# Shaping a minibinder against a serine/threonine protein phosphatase

The starting design is a 71-residue minibinder modelled against a serine/threonine protein phosphatase from Acidobacteriota. No assay was carried out, so all structures and binding effects here are model predictions.

Target sequence: MDLIFSDIHSNLHALRILLRYAKKRIIDRYVLLGDLVGYGANPNETLDLIRQLEPRVMVRGNHDRACITPGSDAAFSLPARMAVSWTRGRLTEENAWFLENIPAGPITLDAGYTIAHGSPLDEDDYLLHPREALAAFDGFPGQVCFFGHTHLPGAYELDDEAQRLTWITFEPGTWFPLRDGCKYLINPGSVGQPRDRDPRLSFLTYDPSHRRVKLHRLDYDHAGASRAILAAGLHSNLAERLHHGI

Starting design: MRLILEPDDEKNTLDVELEDKDGEVILSAEVNPDNDEEVEELLDKVKSVLEEKGEKNFESVIIKLAYILRH

Predicted complex (target, then binder):
């Protein structure tokens, strides 16, 4: 059983709930799709927990890169740039080094799937448009690529024979089987900043032996996360949006 | 739920089909993503149909469509 998670964004309150849930299960591999930091108020605590967890594999996100490379945030919104700048000034040497050494995607695992932050063709591509998604299916071997970045859980399914592209929304708590003859681009959503108007943290479990995924949506202390953002002096929108999953 | 997406490059349109968990087609439409009025009409229609059906995950579909159509 693999746990696939992404876009933690320094949200310690959400990460603690995910890890508490995972402790009650048999998880063979933790797979992290990037954006460990940015937006949120607890970058060092988040990174300390991830270092202790020792994920089997992870890729960097655009916020991770921006927090260690000044000037790489030109396309970010003002609240996001403020959060990145604030984070950069607060990282310990150990956590800055850890963050700097997270590799860029894509990475293909022996378990038969690929991971990327955005597109396997371009780590900064959101894969929001069907044409971008169709192109990305040529960017990885085998049946499955996991990606993050959008904070929107779901999957693109490409049927090889029909050449039919489908976006699938998952029912939380229900296994979704991957079909033979299809390729998949699968997004776990965001742990720390959901954007699908469900404020609950989001992640996937993947069962490679039965080729099936399950979406998980868990409540967490949104008020605590929001208070931490306000206390840090970060933009109030970053605190407010957590309550609405926007 | 399944959102079928078929671009038509010659028309500059996107064919959109929405299927429920049972495979029933509950909406079928063609939209020009460069036409703001058509985009708003489709999003409103999708919202209305999904609310009428009582679908729990309807907002994620609307958000995904909005990102597709307004990108």
């Amino acid at each position: 059983m693999d746990l696939i998670f992404s876009d933690i964004h320094s949200n310690l309150h959400a990460l603690r709930i995910l890890l508490r849930y995972a402790k009650k299960r048999i998880i063979d591999r933790y797979v992290l799709l990037g954006d460990l930091v940015g937006y949120g108020a607890n970058p060092n605590e988040t990174l300390d927990l991830i270092r202790q967890l020792e994920p089997r594999v992870m890729v960097r996100g655009n916020h991770d890169r921006a927090c260690i490379t000044p000037g790489s945030d030109a396309a970010f919104s003002l609240p996001a740039r403020m959060a990145v700048s604030w984070t950069r000034g607060r990282l310990t040497e150990e956590n800055a080094w850890f963050l700097e050494n997270i590799p860029a995607g894509p990475i293909t695992l022996d378990a038969g799937y690929t991971i990327a932050h955005g597109s396997p063709l371009d780590e900064d591509d959101y894969l929001l448009h069907p044409r971008e998604a169709l192109a990305a299916f040529d960017g990885f071997p085998g049946q499955v690529c996991f990606f993050g970045h959008t904070h929107l859980p779901g999957a693109y399914e490409l049927d090889d024979e029909a050449q039919r592209l489908t976006w699938i929304t998952f029912e939380p708590g229900t296994w979704f089987p991957l079909r033979d003859g299809c390729k998949y681009l699968i997004n776990p959503g965001s742990v720390g900043q959901p954007r699908d108007r469900d404020p609950r943290l989001s992640f996937l479990t993947y069962d490679p032996s039965h080729r099936r995924v399950k979406l998980h949506r868990l409540d967490y202390d949104h008020a605590g996360a929001s208070r931490a953002i306000l206390a840090a002096g970060l933009h109030s929108n970053l605190a407010e949006r957590l309550h609405h999953g926007i | 739920m399944r959102l079928i997406l078929e671009p038509d490059d010659e028309k500059n349109t996107l064919d959109v089909e929405l299927e429920d968990k049972d495979g029933e087609v509950i909406l079928s439409a063609e939209v020009n993503p460069d036409n703001d009025e058509e985009v708003e009409e489709l999003l409103d229609k999708v919202k209305s149909v999904l609310e009428e059906k009582g679908e729990k995950n309807f907002e994620s579909v609307i958000i995904k469509l909005a990102y597709i159509l307004r990108h």

The binder's first strand pairs with a target strand, making backbone hydrogen bonds from Met1, Leu3 and Leu5 to target Thr169, Trp167 and Leu165. Its second helix lies across target Leu128, Pro130, Leu152, Tyr156, Trp167 and Arg197. Each step alters the current lead, the best design so far, and is compared with it. Substitutions are always in the binder.

## The paired strand and its neighbours

Step 1. What follows from phenylalanine in place of Leu14 and tryptophan in place of Ile63?

Prediction: The pair is expected to reduce affinity sharply. Leu14, in strand 2, only grazes target Pro130, while Ile63, in helix 2, rests against target Leu152 and Arg197. The variant cannot be placed reliably. Crowding is plausible, but either larger side chain could be responsible.

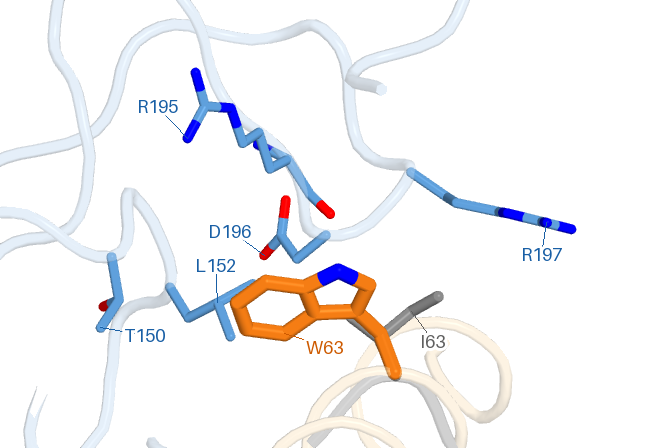
Tryptophan in place of Ile63, overlaid on the earlier pose near target Leu152 and Arg197, with the old side chain gray, the new one orange and target residues blue. In every panel, a dashed line is a polar contact in that particular model; the description keeps to bonds found in a majority of the models.

Step 2. How does methionine in place of Arg2 fare?

Prediction: It is far inferior by the score. Arg2, in strand 1, forms a salt bridge with target Glu157 and touches target Thr166 and Ile168, although the like-charged target Arg179 is close. Methionine yields no dependable pose, suggesting that a long side chain without the charge is not enough.

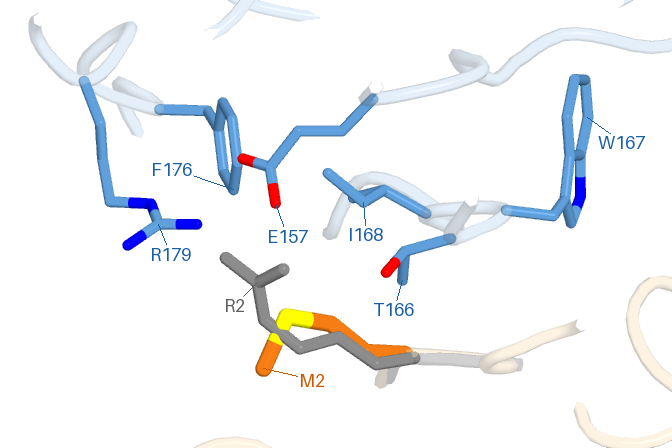
Methionine in place of Arg2, near target Glu157, Thr166 and Arg179.

Step 3. What about tyrosine in place of Arg2?

Prediction: This is expected to reduce affinity, and the pose is uncertain. Tyrosine can donate a hydrogen bond but cannot form a salt bridge with target Glu157, which again points to the charge.

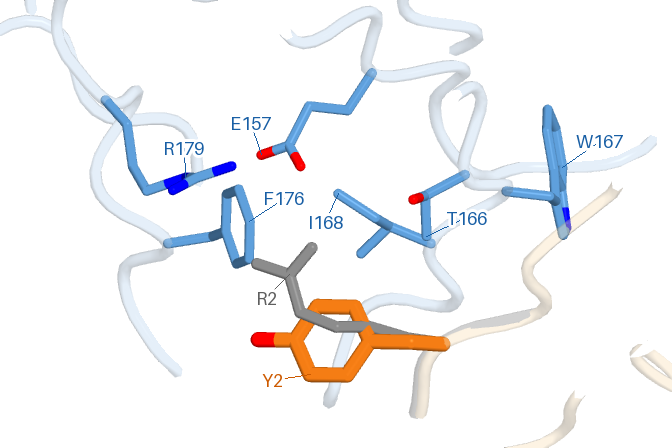
Tyrosine in place of Arg2, near target Glu157, Ile168 and Arg179.

Step 4. What comes of asparagine in place of Arg2 and arginine in place of Asp9?

Prediction: The variant is much inferior by the score, with no reliable pose. It removes both the Arg2 salt bridge and the one from loop residue Asp9 to target Arg131, where the new arginine could be repelled. Their separate costs are unknown.

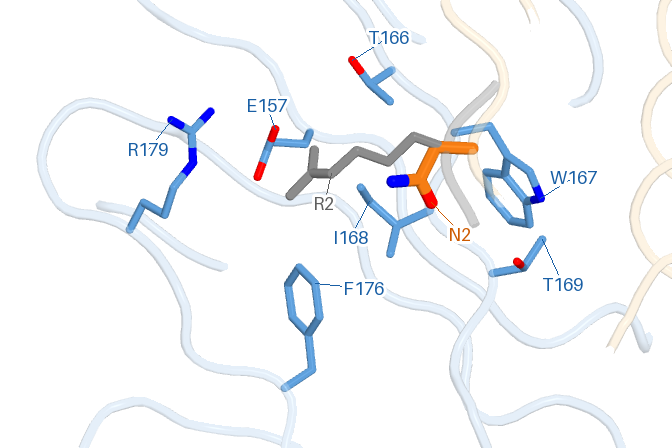
Asparagine in place of Arg2, near target Glu157, Thr166 and Arg179.

Step 5. How do tyrosine in place of Leu3 and leucine in place of Glu17 perform?

Prediction: A large reduction in affinity is expected. Leu3 pairs through its backbone with target Trp167, whereas Glu17, in strand 2, has no lasting target contact. With no trustworthy pose for the variant, the cause remains open.

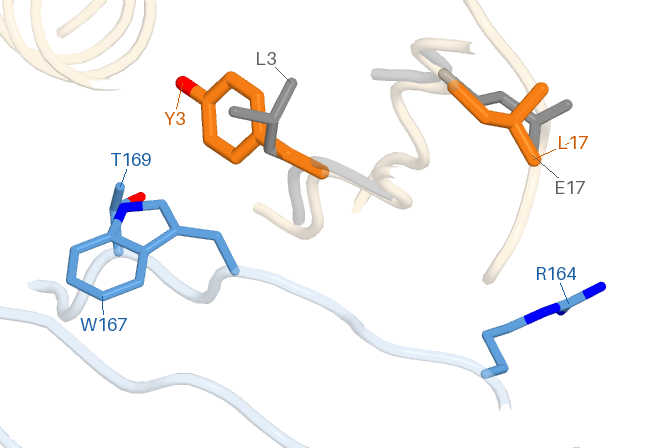
Tyrosine in place of Leu3 and leucine in place of Glu17, with target Arg164, Trp167 and Thr169.

Step 6. What does aspartate in place of Ile4 do?

Prediction: The score is about level. This strand position trades contact with target Arg164 for a hydrogen bond to target Thr166, so it appears to tolerate a polar group. The starting design remains the current lead.

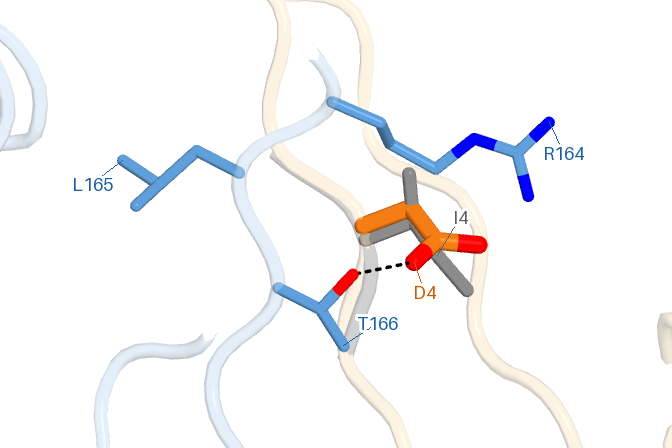
Aspartate in place of Ile4, beside target Arg164 and Thr166.

## The helix face and the adjoining strand

Step 7. What happens with valine in place of Ile4 and phenylalanine in place of Tyr67?

Prediction: Affinity is expected to stay much the same. Valine still meets target Arg164, and the ring at position 67 in helix 2 still covers target Leu128 and Leu152, suggesting that the hydroxyl adds little. Neither substitution is kept here.

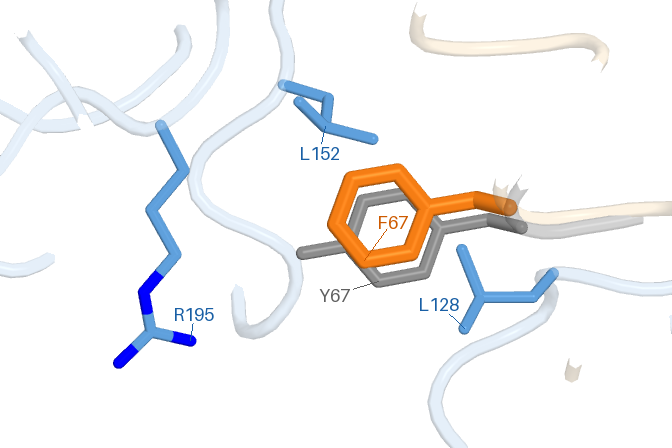
Phenylalanine in place of Tyr67, beside target Leu128 and Leu152.

Step 8. How do tryptophan in place of Glu59 and leucine in place of Ile68 compare?

Prediction: The score hardly moves, and the current lead stands. Both positions are in helix 2. Tryptophan lies against target Arg197, as glutamate does. Leucine keeps isoleucine's contact with target Pro130 and also reaches target Tyr156 and Trp167, without a net benefit.

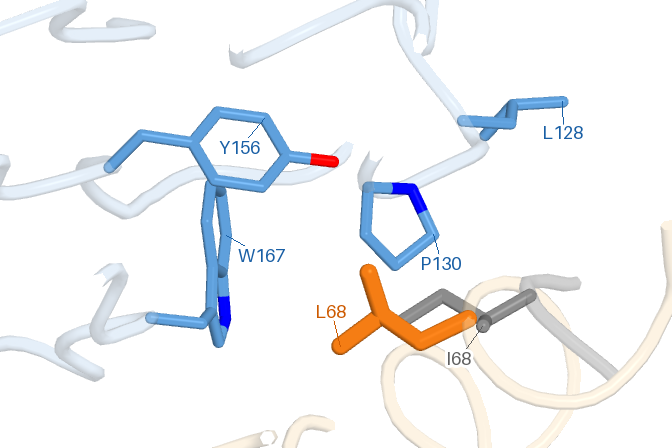
Leucine in place of Ile68, among target Pro130, Tyr156 and Trp167.

Step 9. What is the effect of methionine in place of Lys64?

Prediction: It is expected to enhance affinity and becomes the current lead. Lys64, in helix 2, hydrogen-bonds to target Tyr156 and leans on that ring and target Trp167. Methionine loses the bond, keeps both ring contacts and adds target Leu128. An uncharged chain probably suits this hydrophobic patch because it avoids the cost of burying a charge.

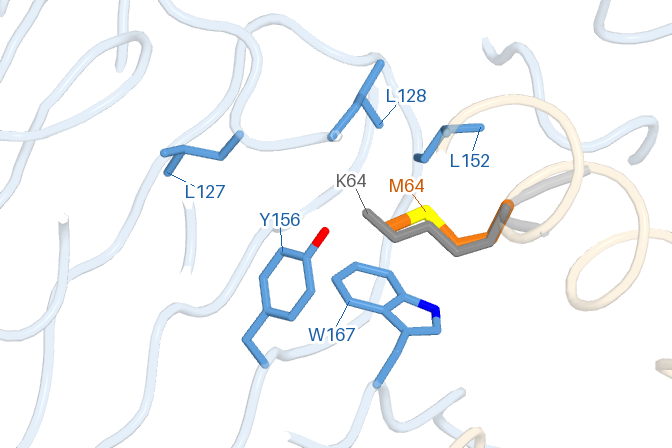
Methionine in place of Lys64, among target Leu128, Tyr156 and Trp167.

Step 10. How does valine in place of Ile4 fare alone?

Prediction: It is superior by the score and is carried forward. Like isoleucine, valine touches target Arg164. Elsewhere, binder Glu19 gains a salt bridge to that arginine and binder His71 meets target His129. The smaller side chain may allow a better fit, though step 7 shows no gain when it accompanies Phe67 and Lys64.

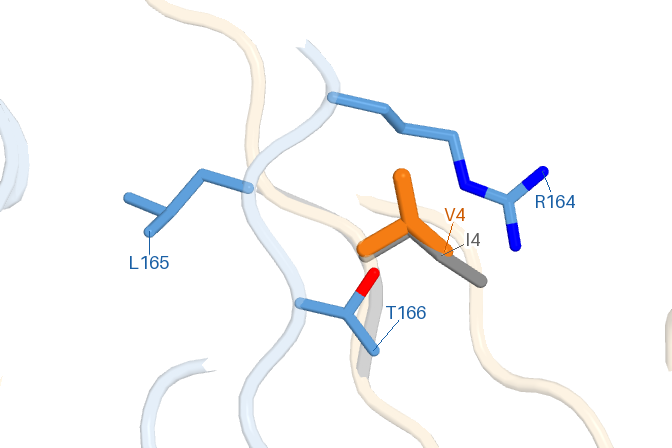
Valine in place of Ile4, beside target Arg164, Leu165 and Thr166.

Step 11. What follows from phenylalanine in place of Leu3 and isoleucine in place of Pro7?

Prediction: Together they are expected to enhance affinity, and both join the current lead. Phenylalanine keeps leucine's backbone bond and side-chain contact with target Trp167. Farther along the strand, Pro7 touches target Arg131 and Leu134, whereas isoleucine touches target Pro130 and Arg131. The helix also resettles: binder Ser60 bonds to the backbone of target Asp196, and Met64 leaves target Leu128 and Tyr156. Neither substitution can be credited alone.

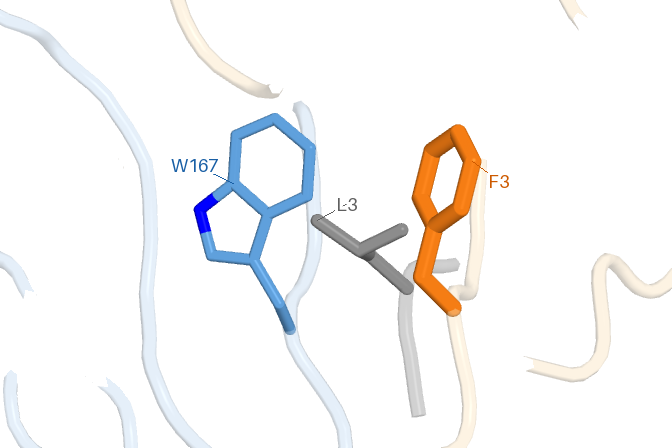
Phenylalanine in place of Leu3, beside target Trp167.

Step 12. What does valine in place of Leu65 do?

Prediction: The result is far inferior by the score. Leu65, in helix 2, reaches target Trp167, but the shorter valine makes no stable contact. Binder Ile68 and Arg70 also lose backbone hydrogen bonds to target His129, although His71 gains one. Leucine's reach probably helps seat the helix.

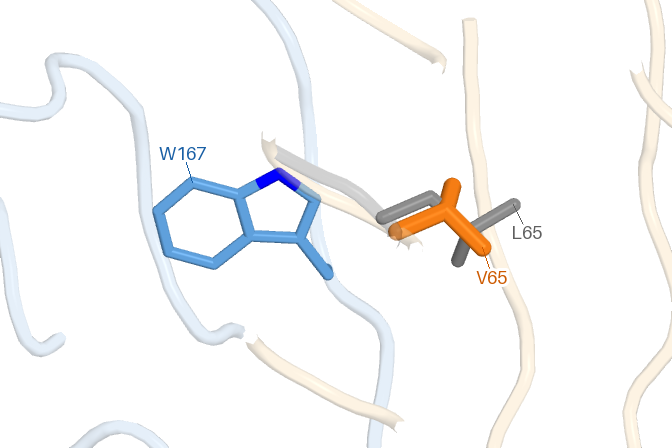
Valine in place of Leu65, near target Trp167.

Step 13. And methionine in place of Ile68?

Prediction: This is expected to reduce affinity greatly. Ile68 touches target Trp167 and makes a backbone hydrogen bond to target His129. Methionine loses that bond while spreading over target Pro130, Tyr156 and Trp167. Binder Ser60 loses its bond to target Asp196, and Met64 parts from target Leu152 and Pro153, so the longer chain may displace the helix.

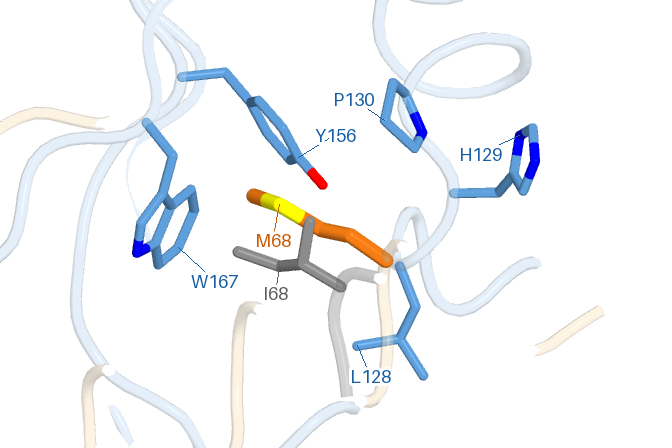
Methionine in place of Ile68, among target His129, Pro130, Tyr156 and Trp167.

## The rim and the Trp167 patch

Step 14. What comes of asparagine in place of Asp8 and leucine in place of Ile26?

Prediction: No appreciable change in affinity is expected, and neither is kept. These positions, in strands 1 and 3, have no persistent target contact before or after.

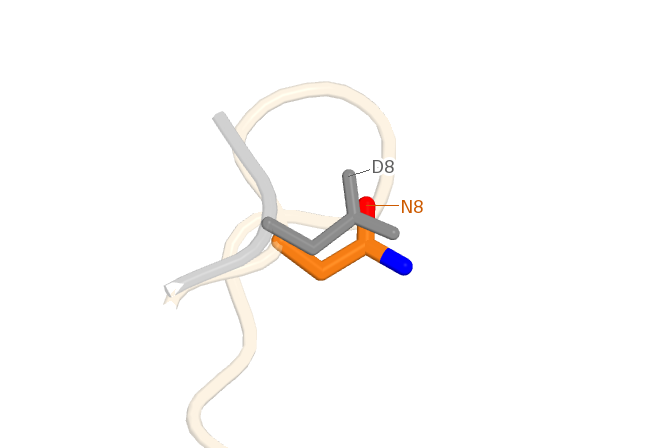
Asparagine in place of Asp8, with no target residue close enough to draw.

Step 15. How do tyrosine in place of Asn57 and methionine in place of Ile68 perform?

Prediction: By the score, the pair is much inferior. Loop residue Asn57 only brushes target Arg200, while tyrosine lies against target Pro172. Met68 retains the bond to target His129 this time, but binder Ser60 and Met64 lose the same contacts as in step 13. Keeping that bond is apparently not enough.

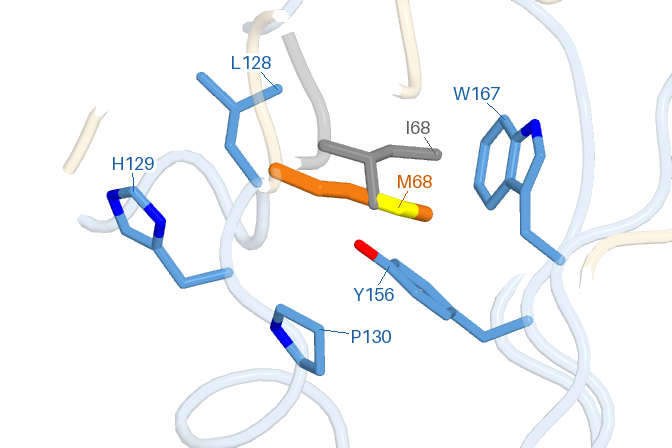
Methionine in place of Ile68, near target His129, Tyr156 and Trp167.

Step 16. What is the effect of methionine in place of Phe3?

Prediction: It is expected to reduce affinity. Both backbone pairing and side-chain contact with target Trp167 persist, yet binder Ser60 loses its bond to target Asp196, and Met64 shifts from target Leu152 and Pro153 to Leu128 and Tyr156. The rigid ring may support the helix better than a flexible chain.

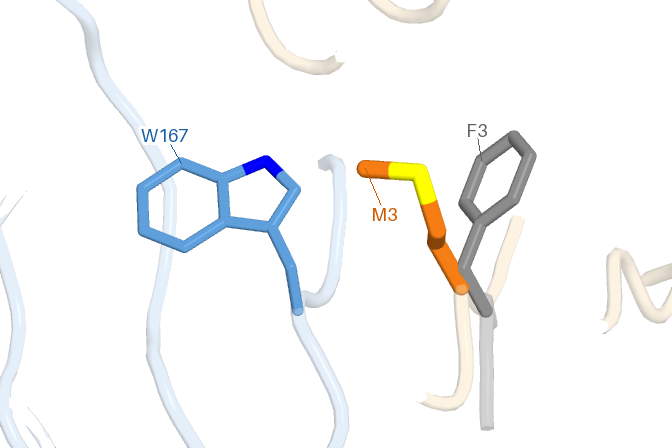
Methionine in place of Phe3, beside target Trp167.

Step 17. What happens with asparagine in place of Asp8 and tyrosine in place of Asn57?

Prediction: The variant is far inferior by the score. Position 8 stays clear of the target, and Tyr57 again reaches target Pro172. Binder Leu5, Leu65 and Ile68 lose their contacts with target Pro130, Trp167 and His129, respectively. Since Asn8 is tolerated in step 14, tyrosine is the likelier cause.

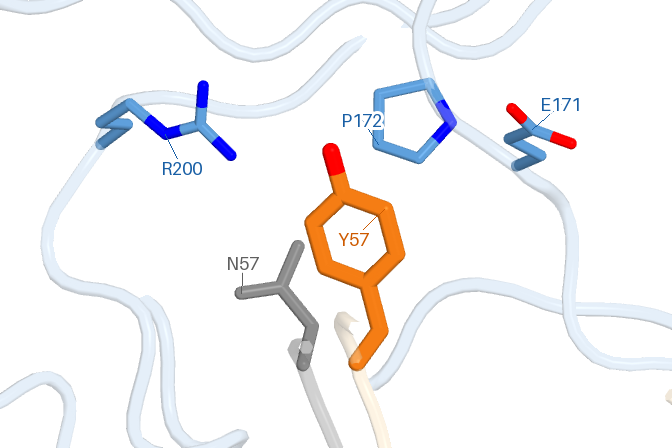
Tyrosine in place of Asn57, near target Glu171, Pro172 and Arg200.

Step 18. How does tyrosine in place of Asn57 fare alone?

Prediction: A steep reduction in affinity is expected. Tyrosine turns a glancing contact with target Arg200 into a hydrogen bond, but binder Leu5 leaves target Pro130, and Met64 leaves target Pro153 and Asp196. In all its variants, this bulky rim residue seems to unsettle more central contacts.

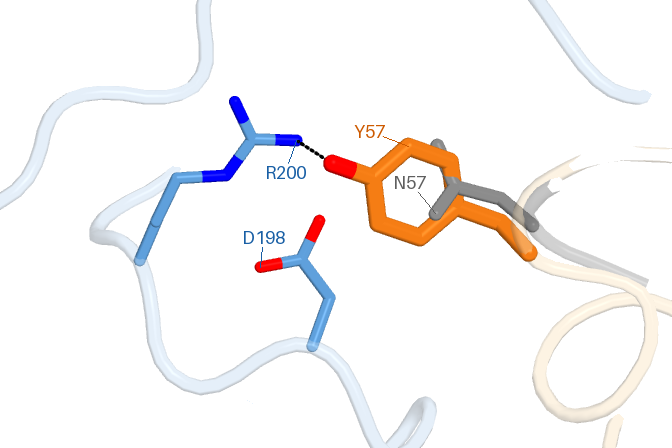
Tyrosine in place of Asn57, near target Asp198 and Arg200.

## The whole interface

The best design comes from step 11 and carries Phe3, Val4, Ile7 and Met64. It is far superior to the start by the score, and its interface is predicted with confidence.

Best design: MRFVLEIDDEKNTLDVELEDKDGEVILSAEVNPDNDEEVEELLDKVKSVLEEKGEKNFESVIIMLAYILRH

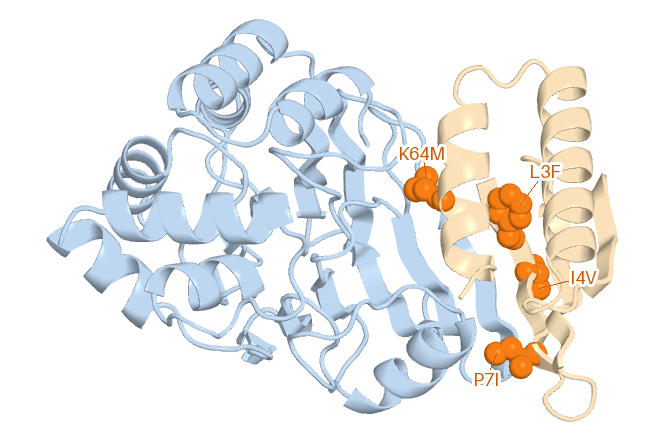
The whole complex, with the target pale blue, the binder pale orange and side chains that differ from the start as orange spheres.

The predictions favor a binder strand paired with target Leu165, Trp167 and Thr169, with Arg2 facing target Glu157. Asp9 complements target Arg131, though its contribution is not isolated. Along that strand they favor phenylalanine over methionine at 3, a compact valine at 4 and, alongside Phe3, isoleucine at 7.

On the helix, they favor uncharged Met64, full-length Leu65 and branched Ile68 around target Trp167, with a ring at 67 against target Leu152. Hydrogen bonds to target Asp196 and His129 accompany this fit.

The predictions disfavor a neutral residue at 2, valine at 65, methionine at 68 and tyrosine at 57, and they caution against enlarging 14 and 63 together. A new local contact appears worthwhile only when the strand and helix stay well seated.